# Reading the interface between a minibinder and a DUF2757 protein

The target is a DUF2757 family protein from Bacillales: MSIRYTCRCCGMKIAEFDESQVTEAQLGFDSLTPEERALIISREQSGDTVVSITCDYCREALIQHPELSLVGNPLQ

The starting design is a 70-residue minibinder with three helices: QSREELIEMFREEQEEMEEMFEEMFEEMMEEMKEEGMSRRIRREIRRAFRLLMFNRFLMRDILLRRILLN

Predicted structure:
Amino acid sequence: MSIRYTCRCCGMKIAEFDESQVTEAQLGFDSLTPEERALIISREQSGDTVVSITCDYCREALIQHPELSLVGNPLQ
Amino acid sequence: QSREELIEMFREEQEEMEEMFEEMFEEMMEEMKEEGMSRRIRREIRRAFRLLMFNRFLMRDILLRRILLN
Repeated sequence: MSIRYTCRCCGMKIAEFDESQVTEAQLGFDSLTPEERALIISREQSGDTVVSITCDYCREALIQHPELSLVGNPLQ
Repeated sequence: QSREELIEMFREEQEEMEEMFEEMFEEMMEEMKEEGMSRRIRREIRRAFRLLMFNRFLMRDILLRRILLN
């Protein structure tokens, strides 16, 4: 099973890990509140874990134009 | 208070948080190295950790900025 990171804004794959190679503590999941964890981390039917975060490109766009946080892809 | 000043304030806060998280992560990095984890995987974990932490602060800062501006 894998842990995949995808951008919640543009949909690009950011990173992927094998579950045997990493722990949730190493990935920082322990620092998330239960609300953040529910929004950021999900489990697919395949058993894979998906982490939905903002990639570097979308992050920079949101810093420059915070109003874009209301849309799905700030790079448009 | 101008939009440009708010953007710079958020950028500076982000840089300070990056520095703090880098220090915290370096201890974990040494543990992973001692456990024999490859350098490539450690770098990927570091990047993923950074992005996760920035995502938390980015969302908070955007919400605060909306409140302060409106």

The binder's second helix supplies most of the interface. Its Ile45 and Ala48 lie against target Phe17, its Leu51 and Asn55 meet the strand carrying target Ile53, and its Leu52 rests among target Phe29, Leu32 and Ile40. On either side, binder Arg47 and Arg56 form salt bridges with target Asp56 and Glu36, respectively. The first and third helices reach the target's helical stretch from Glu60 to Leu70.

All structures and binding effects here come from computation, not experiment. Each mutant is made from the current lead, the best design up to that point, and compared with it.

## Polar contacts around the target's strands

The first mutant, R11Y+R47L, replaces two binder arginines. Arg11 pairs with target Glu60, while Arg47 pairs with target Asp56 and hydrogen-bonds to the backbone of target Ile14. Engineered into the starting design, these substitutions are predicted to loosen binding. No reliable bound arrangement emerges. Losing the charge pairs is a plausible cause, but their separate effects are unknown.

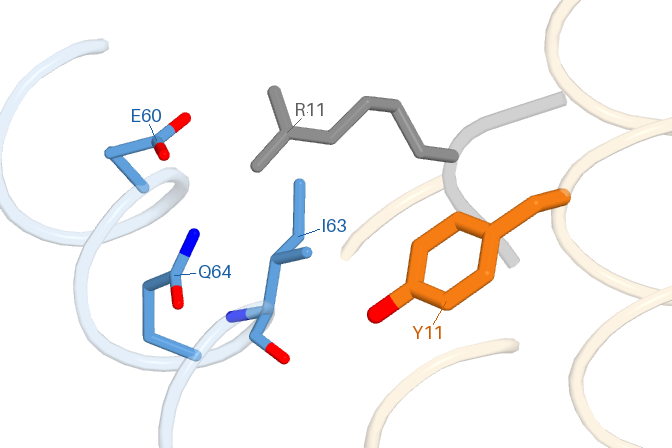
R11Y laid onto the earlier design's pose near target Glu60, Ile63 and Gln64, with the old side chain gray, the new one orange and target residues blue. The close-ups each come from a single predicted structure, whose polar contacts are dashed; the text counts only contacts that most of the models share.

E44R+N55T changes binder Glu44, which lies against target Phe17, and binder Asn55, which touches target Ile53 and hydrogen-bonds to target Thr54. With this pair, the binder appears in the model to bind more tightly, and the mutant becomes the current lead. Binder Arg44 stays against target Phe17 and adds a hydrogen bond to the backbone of target Glu16. Binder Thr55 keeps the contact with target Ile53 and the bond to the target's Thr54 backbone, and also reaches target Arg8 and Ile40. Threonine's hydroxyl and methyl groups may suit this partly polar spot, though either substitution could explain the gain.

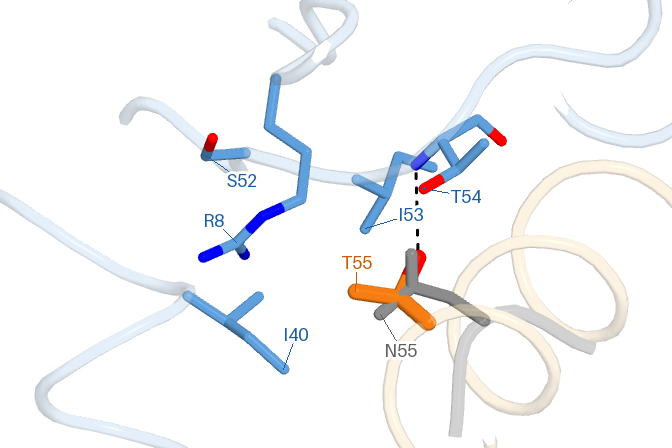
N55T among target Arg8, Ile40, Ser52, Ile53 and Thr54.

In the current lead, binder Arg11 touches target Ile63 and hydrogen-bonds to target Gln64, while binder Arg60 only grazes target Glu36. When R11H+R60Q is modelled, the complex is about as stable as before, so the lead stays. Binder His11 makes no lasting contact, and Gln60 hydrogen-bonds to target Glu36. The loss and gain may cancel, or both may be minor.

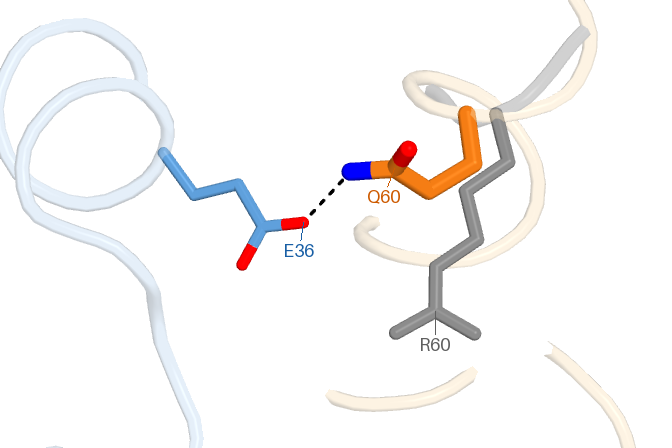
R60Q beside target Glu36.

## The middle of helix 2 and the neighbouring helix 1

F10P+L51Q alters binder Phe10, which touches target Ile63, and binder Leu51, which spans target Ile53, Cys55 and Asp56. The computed result is weaker binding, and the pair is dropped. Binder Pro10 has no steady partner. Gln51 touches target Ile53 and hydrogen-bonds to target Asp56, but no longer meets target Cys55, and binder Arg47 loses its backbone hydrogen bond. Proline may disturb the first helix, and glutamine may cover this patch less well than leucine.

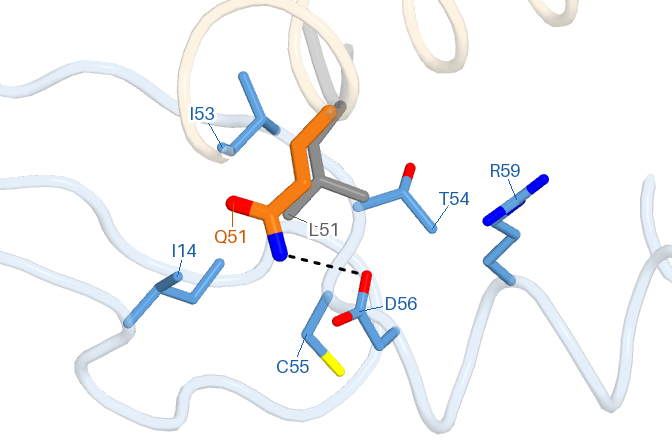
L51Q with nearby target residues including Ile53, Cys55 and Asp56.

M37S+L51I changes the same leucine along with binder Met37, a loop residue that brushes target Gln21 and Gln26. If these substitutions are made, the binder is expected to bind worse. Binder Ser37 has no stable contact, Ile51 retains only target Ile53, and Arg47 again loses its bond to target Ile14. Isoleucine branches closer to the backbone than leucine, which may limit its reach here, although the loop change could also contribute.

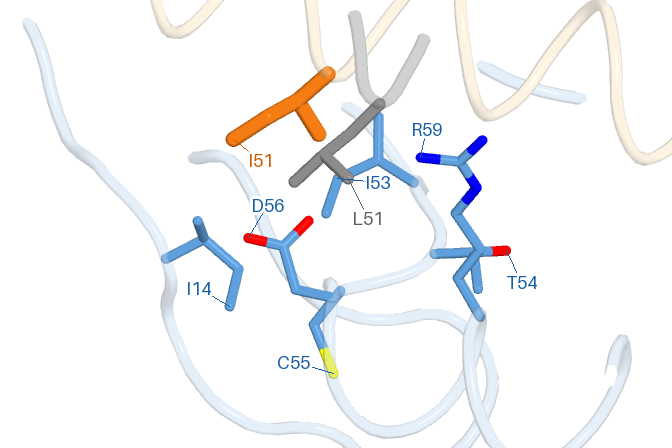
L51I with nearby target residues including Ile14, Ile53, Cys55 and Asp56.

F10L+E18R stays within the binder's first helix, where Phe10 meets target Ile63 and Glu18 lightly touches target Arg59. This mutant shows essentially unchanged predicted binding and is not carried forward. Neither new side chain holds a contact, while binder Leu51, Leu52 and Arg56 pick up target Arg59, Phe29 and Ser31, respectively. The contact made by binder Phe10 therefore seems dispensable.

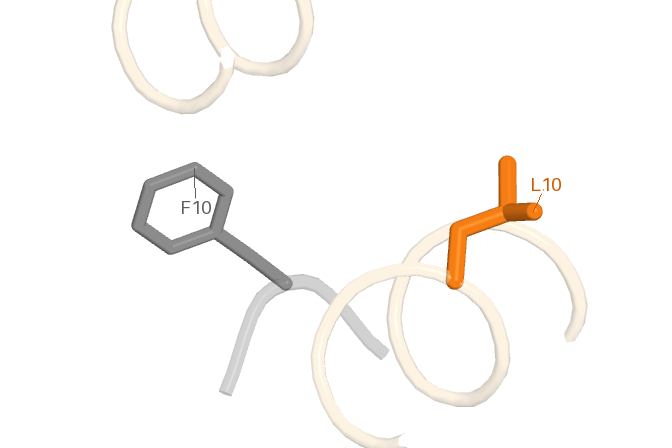
F10L, with the old binder laid onto the new pose and no target residue close enough to draw.

## The hydrophobic centre and its charged border

R56D reverses the charge of binder Arg56, which lies against target Leu32 and forms a salt bridge with target Glu36. Engineered into the current lead, it is predicted to loosen binding greatly. The binder adopts a different pose, in which its new Asp56 pairs with target Arg59 but sits near the target's own negatively charged Asp56. A short acidic side chain probably cannot take arginine's place beside target Glu36.

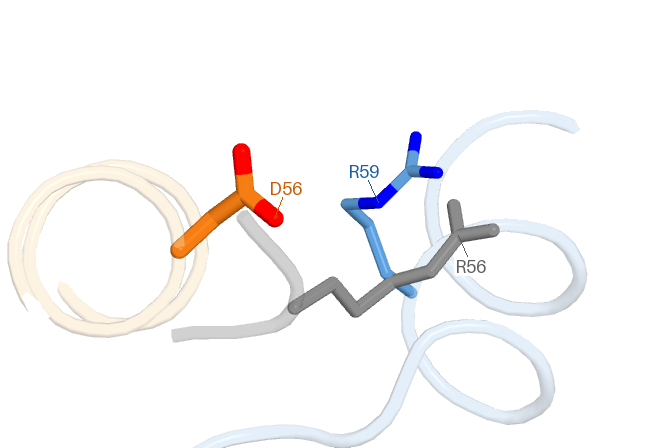
R56D and target Arg59, with the old binder laid onto the new pose.

L51V changes only the binder leucine that covers target Ile53, Cys55 and Asp56. With valine there, the modelled binder appears to bind less tightly. Val51 reaches only target Ile53, and binder Phe54 loses its contact with target Thr54. This single substitution suggests that being hydrophobic is not enough at position 51: leucine's length and shape seem to matter, consistent with the glutamine and isoleucine mutants.

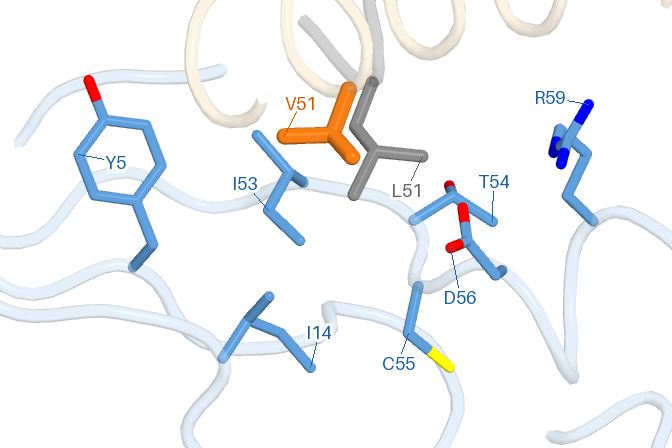
L51V with nearby target residues including Tyr5, Ile53, Cys55 and Asp56.

R11K+L52K puts lysines in place of binder Arg11, which contacts target Ile63 and Gln64, and binder Leu52, which nestles against target Leu32 and Ile40. When the pair is modelled, the complex is strongly destabilized, with no dependable pose from which to read contacts. Burying a charge at position 52 is the likelier cause, since the binder tolerates losing Arg11 in R11H+R60Q.

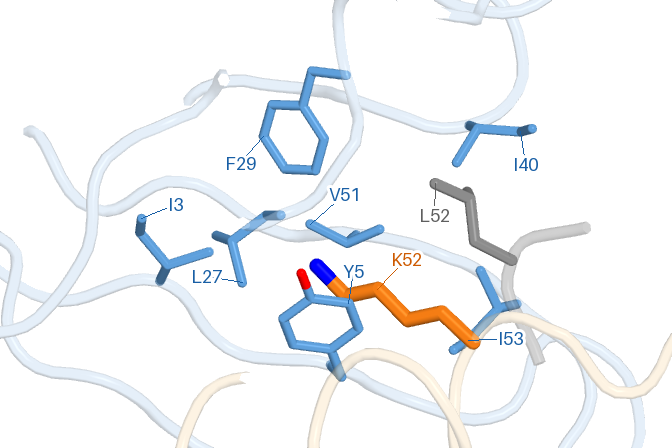
L52K laid onto the earlier design's pose, near target residues including Leu27, Phe29, Ile40 and Ile53.

## Along the flanks of the interface

R3K+L58M replaces binder Arg3, the salt-bridge partner of target Glu67, and binder Leu58, which skims target Thr54 and Leu62. Computed binding is about unaltered, and the lead is retained. Binder Lys3 makes no persistent contact, and Met58 only brushes target Ser69. This peripheral salt bridge probably contributes little, as is common for charge pairs exposed to water.

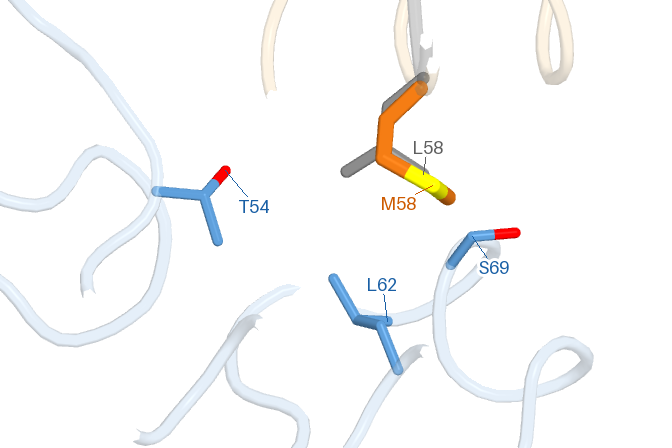
L58M near target Thr54, Leu62 and Ser69.

A48M enlarges binder Ala48, which sits against target Tyr5 and Phe17. If it is made, the binder is expected to bind about equally well, so alanine stays. Methionine keeps both aromatic partners and adds target Ile14 and Ala15, while binder Arg47 loses its hydrogen bond to target Ile14. There seems to be room for a flexible side chain, but the extra contact brings no clear net benefit.

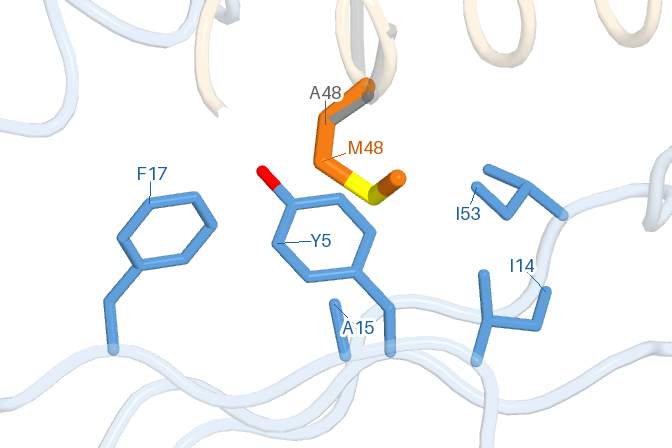
A48M among target Tyr5, Ile14, Ala15, Phe17 and Ile53.

M59W replaces binder Met59, which lies along target Glu36, Leu39 and Ile40. The mutant shows reduced predicted binding. Of those partners, tryptophan keeps only Leu39, and contacts gained elsewhere do not make up the difference. A rigid ring probably follows this helical surface less closely than methionine can.

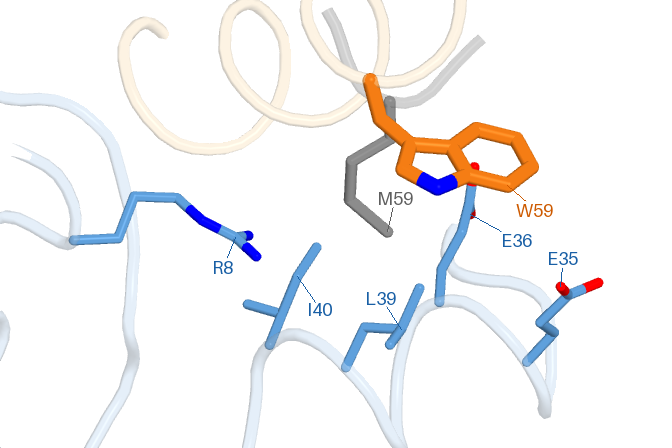
M59W with nearby target residues including Glu36, Leu39 and Ile40.

## Facing target Ile53 and Thr54

L51I+T55N restores the starting asparagine and again puts isoleucine at binder position 51. In the lead, Leu51 covers target Ile53, Cys55 and Asp56, while Thr55 touches target Arg8, Ile40 and Ile53 and bonds to the backbone of target Thr54. Engineered into the current lead, the pair is predicted to loosen binding sharply. Both new side chains keep target Ile53, and Asn55 hydrogen-bonds to target Thr54, but their other partners are lost. The drop exceeds that for M37S+L51I, which suggests a role for binder Thr55 without isolating it.

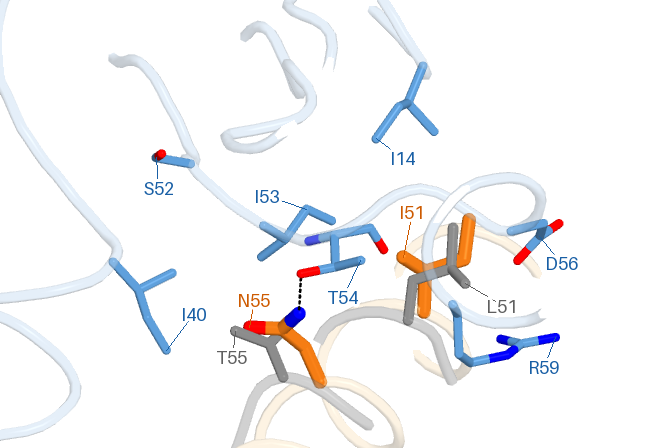
L51I+T55N with nearby target residues including Ile40, Ile53, Thr54 and Asp56.

F10S+T55L replaces that same threonine together with binder Phe10, the neighbour of target Ile63. With these substitutions, the binder appears to bind less tightly in the prediction. Binder Ser10 loses touch with the target. Leu55 still meets target Arg8, Ile40 and Ile53, but the hydrogen bond to the target's Thr54 backbone is gone. Because the Phe10 contact seems dispensable, threonine's missing hydroxyl is a reasonable suspect, though serine could also weaken the first helix.

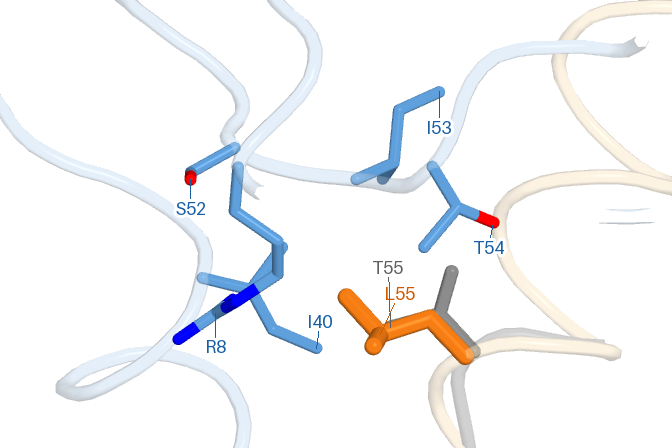
T55L among target Arg8, Ile40, Ser52, Ile53 and Thr54.

## The target surface from Leu27 to Glu36

F49I replaces binder Phe49, whose ring rests on target Gly28. When it is modelled, the complex is greatly stabilized, and this mutant becomes the current lead, carrying E44R+N55T with it. Binder Ile49 contacts target Leu27 instead. Farther away, binder Arg11 gains hydrogen bonds to the backbone of target Ile63 and Gln64, while binder Met28 leaves target Ala25 and Gln26. The smaller side chain may let the whole binder settle more favorably, which would explain such distant changes.

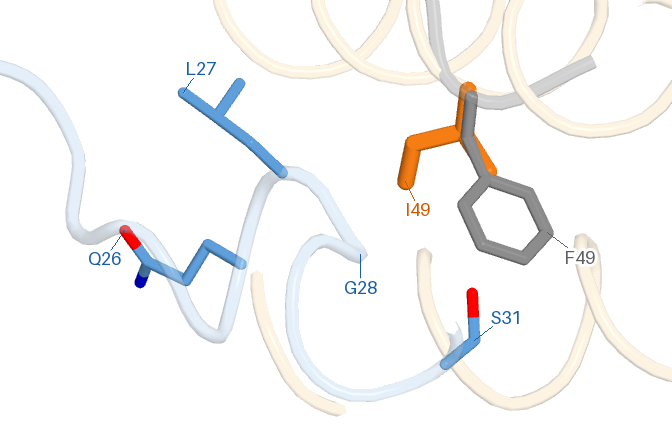
F49I near target Gln26, Leu27, Gly28 and Ser31.

M53F+R56K alters binder Met53, which grazes target Gly28 and Ser31, and binder Arg56, which now hydrogen-bonds to the backbone and side chain of target Ser31 and touches target Leu32. The computed outcome is weaker binding. Phe53 lies against target Ser31. Lys56 keeps the backbone bond and gains a salt bridge with target Glu36, but loses the bond to the serine side chain, and binder Arg60 also loses its bond to target Ser31. Positive charge alone may not replace arginine's hydrogen bonding, or the added ring may crowd the site.

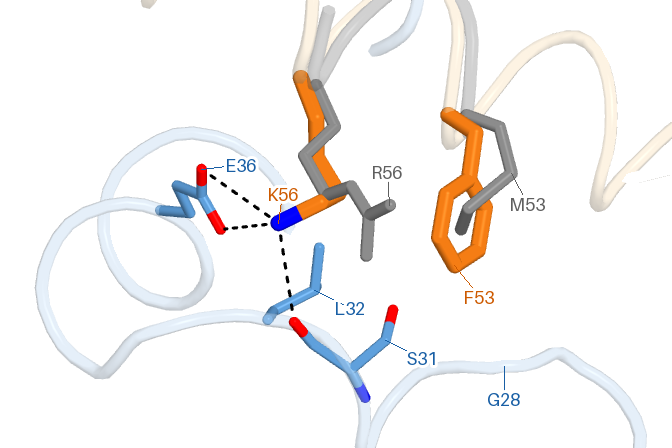
M53F+R56K near target Gly28, Ser31, Leu32 and Glu36.

## Target Asp56 and the helical stretch beyond

R47V removes the binder arginine that links target Asp56 and the backbone of target Ile14. The mutant shows greatly reduced predicted binding. Val47 has no lasting contact with the target, and binder Arg11, Leu52 and Phe54 lose some of their partners. Since A48M gives up the backbone bond at little net cost, the salt bridge may be the more important loss. It could also help explain the result for R11Y+R47L.

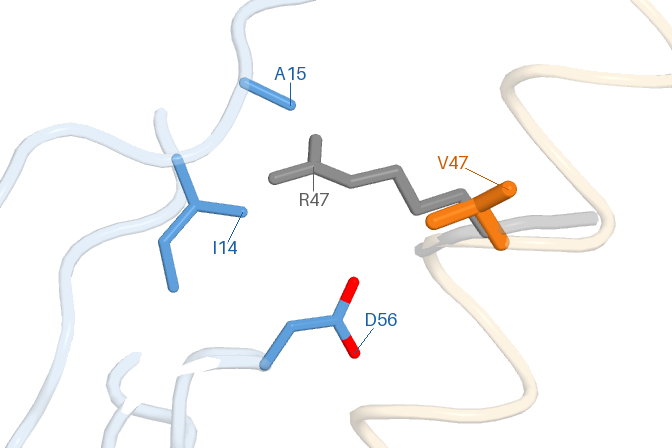
R47V near target Ile14, Ala15 and Asp56.

L64F changes Leu64 in the binder's third helix, where it touches target Pro66. Engineered into the current lead, the substitution is predicted to loosen binding and is not kept. Phe64 meets target Ser69 instead, and binder Leu68 loses target Glu67. The larger ring may disturb how this helix lies against the target.

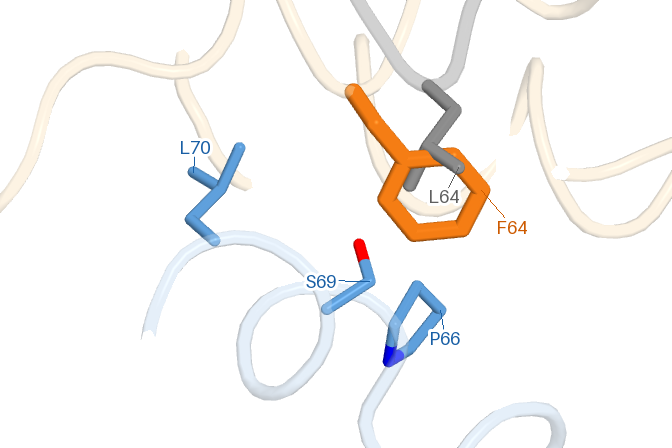
L64F near target Pro66, Ser69 and Leu70.

## The whole interface

The best design overall carries E44R+F49I+N55T and is predicted to bind far better than the start, with a confidently modelled interface. Its sequence is: QSREELIEMFREEQEEMEEMFEEMFEEMMEEMKEEGMSRRIRRRIRRAIRLLMFTRFLMRDILLRRILLN

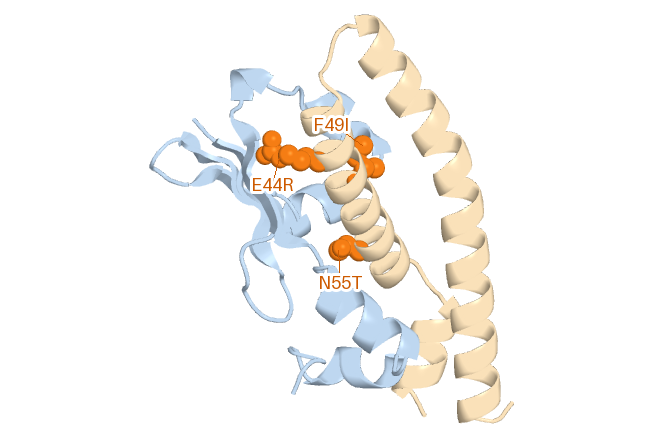
The final complex, with the target pale blue, the binder pale orange and the side chains of E44R+F49I+N55T as orange spheres.

The predictions favor a binder whose second helix presents hydrophobic side chains of particular shapes. That means isoleucine at 49 against target Leu27, leucine at 51 reaching target Cys55 and Asp56, leucine at 52 against target Leu32 and Ile40, and flexible methionine at 59 along target Leu39 and Ile40.

Around that centre, they favor polar groups that reach the target's backbone. Binder Arg47, which also pairs with target Asp56, has the clearest support, alongside binder Arg56 near target Ser31 and Glu36. Binder Thr55 and Arg44 are favored too, on evidence from paired substitutions. Binder positions 3, 10, 11, 18, 48, 58 and 60 tolerate at least one replacement without clear gain.

The predictions argue against removing the binder's arginine at 47, placing an acid at 56, shortening the leucine at 51 and, probably, burying a charge at 52. At binder positions 49, 59 and 64, they prefer a well-fitted nonaromatic side chain to the bulkier aromatic rings tried.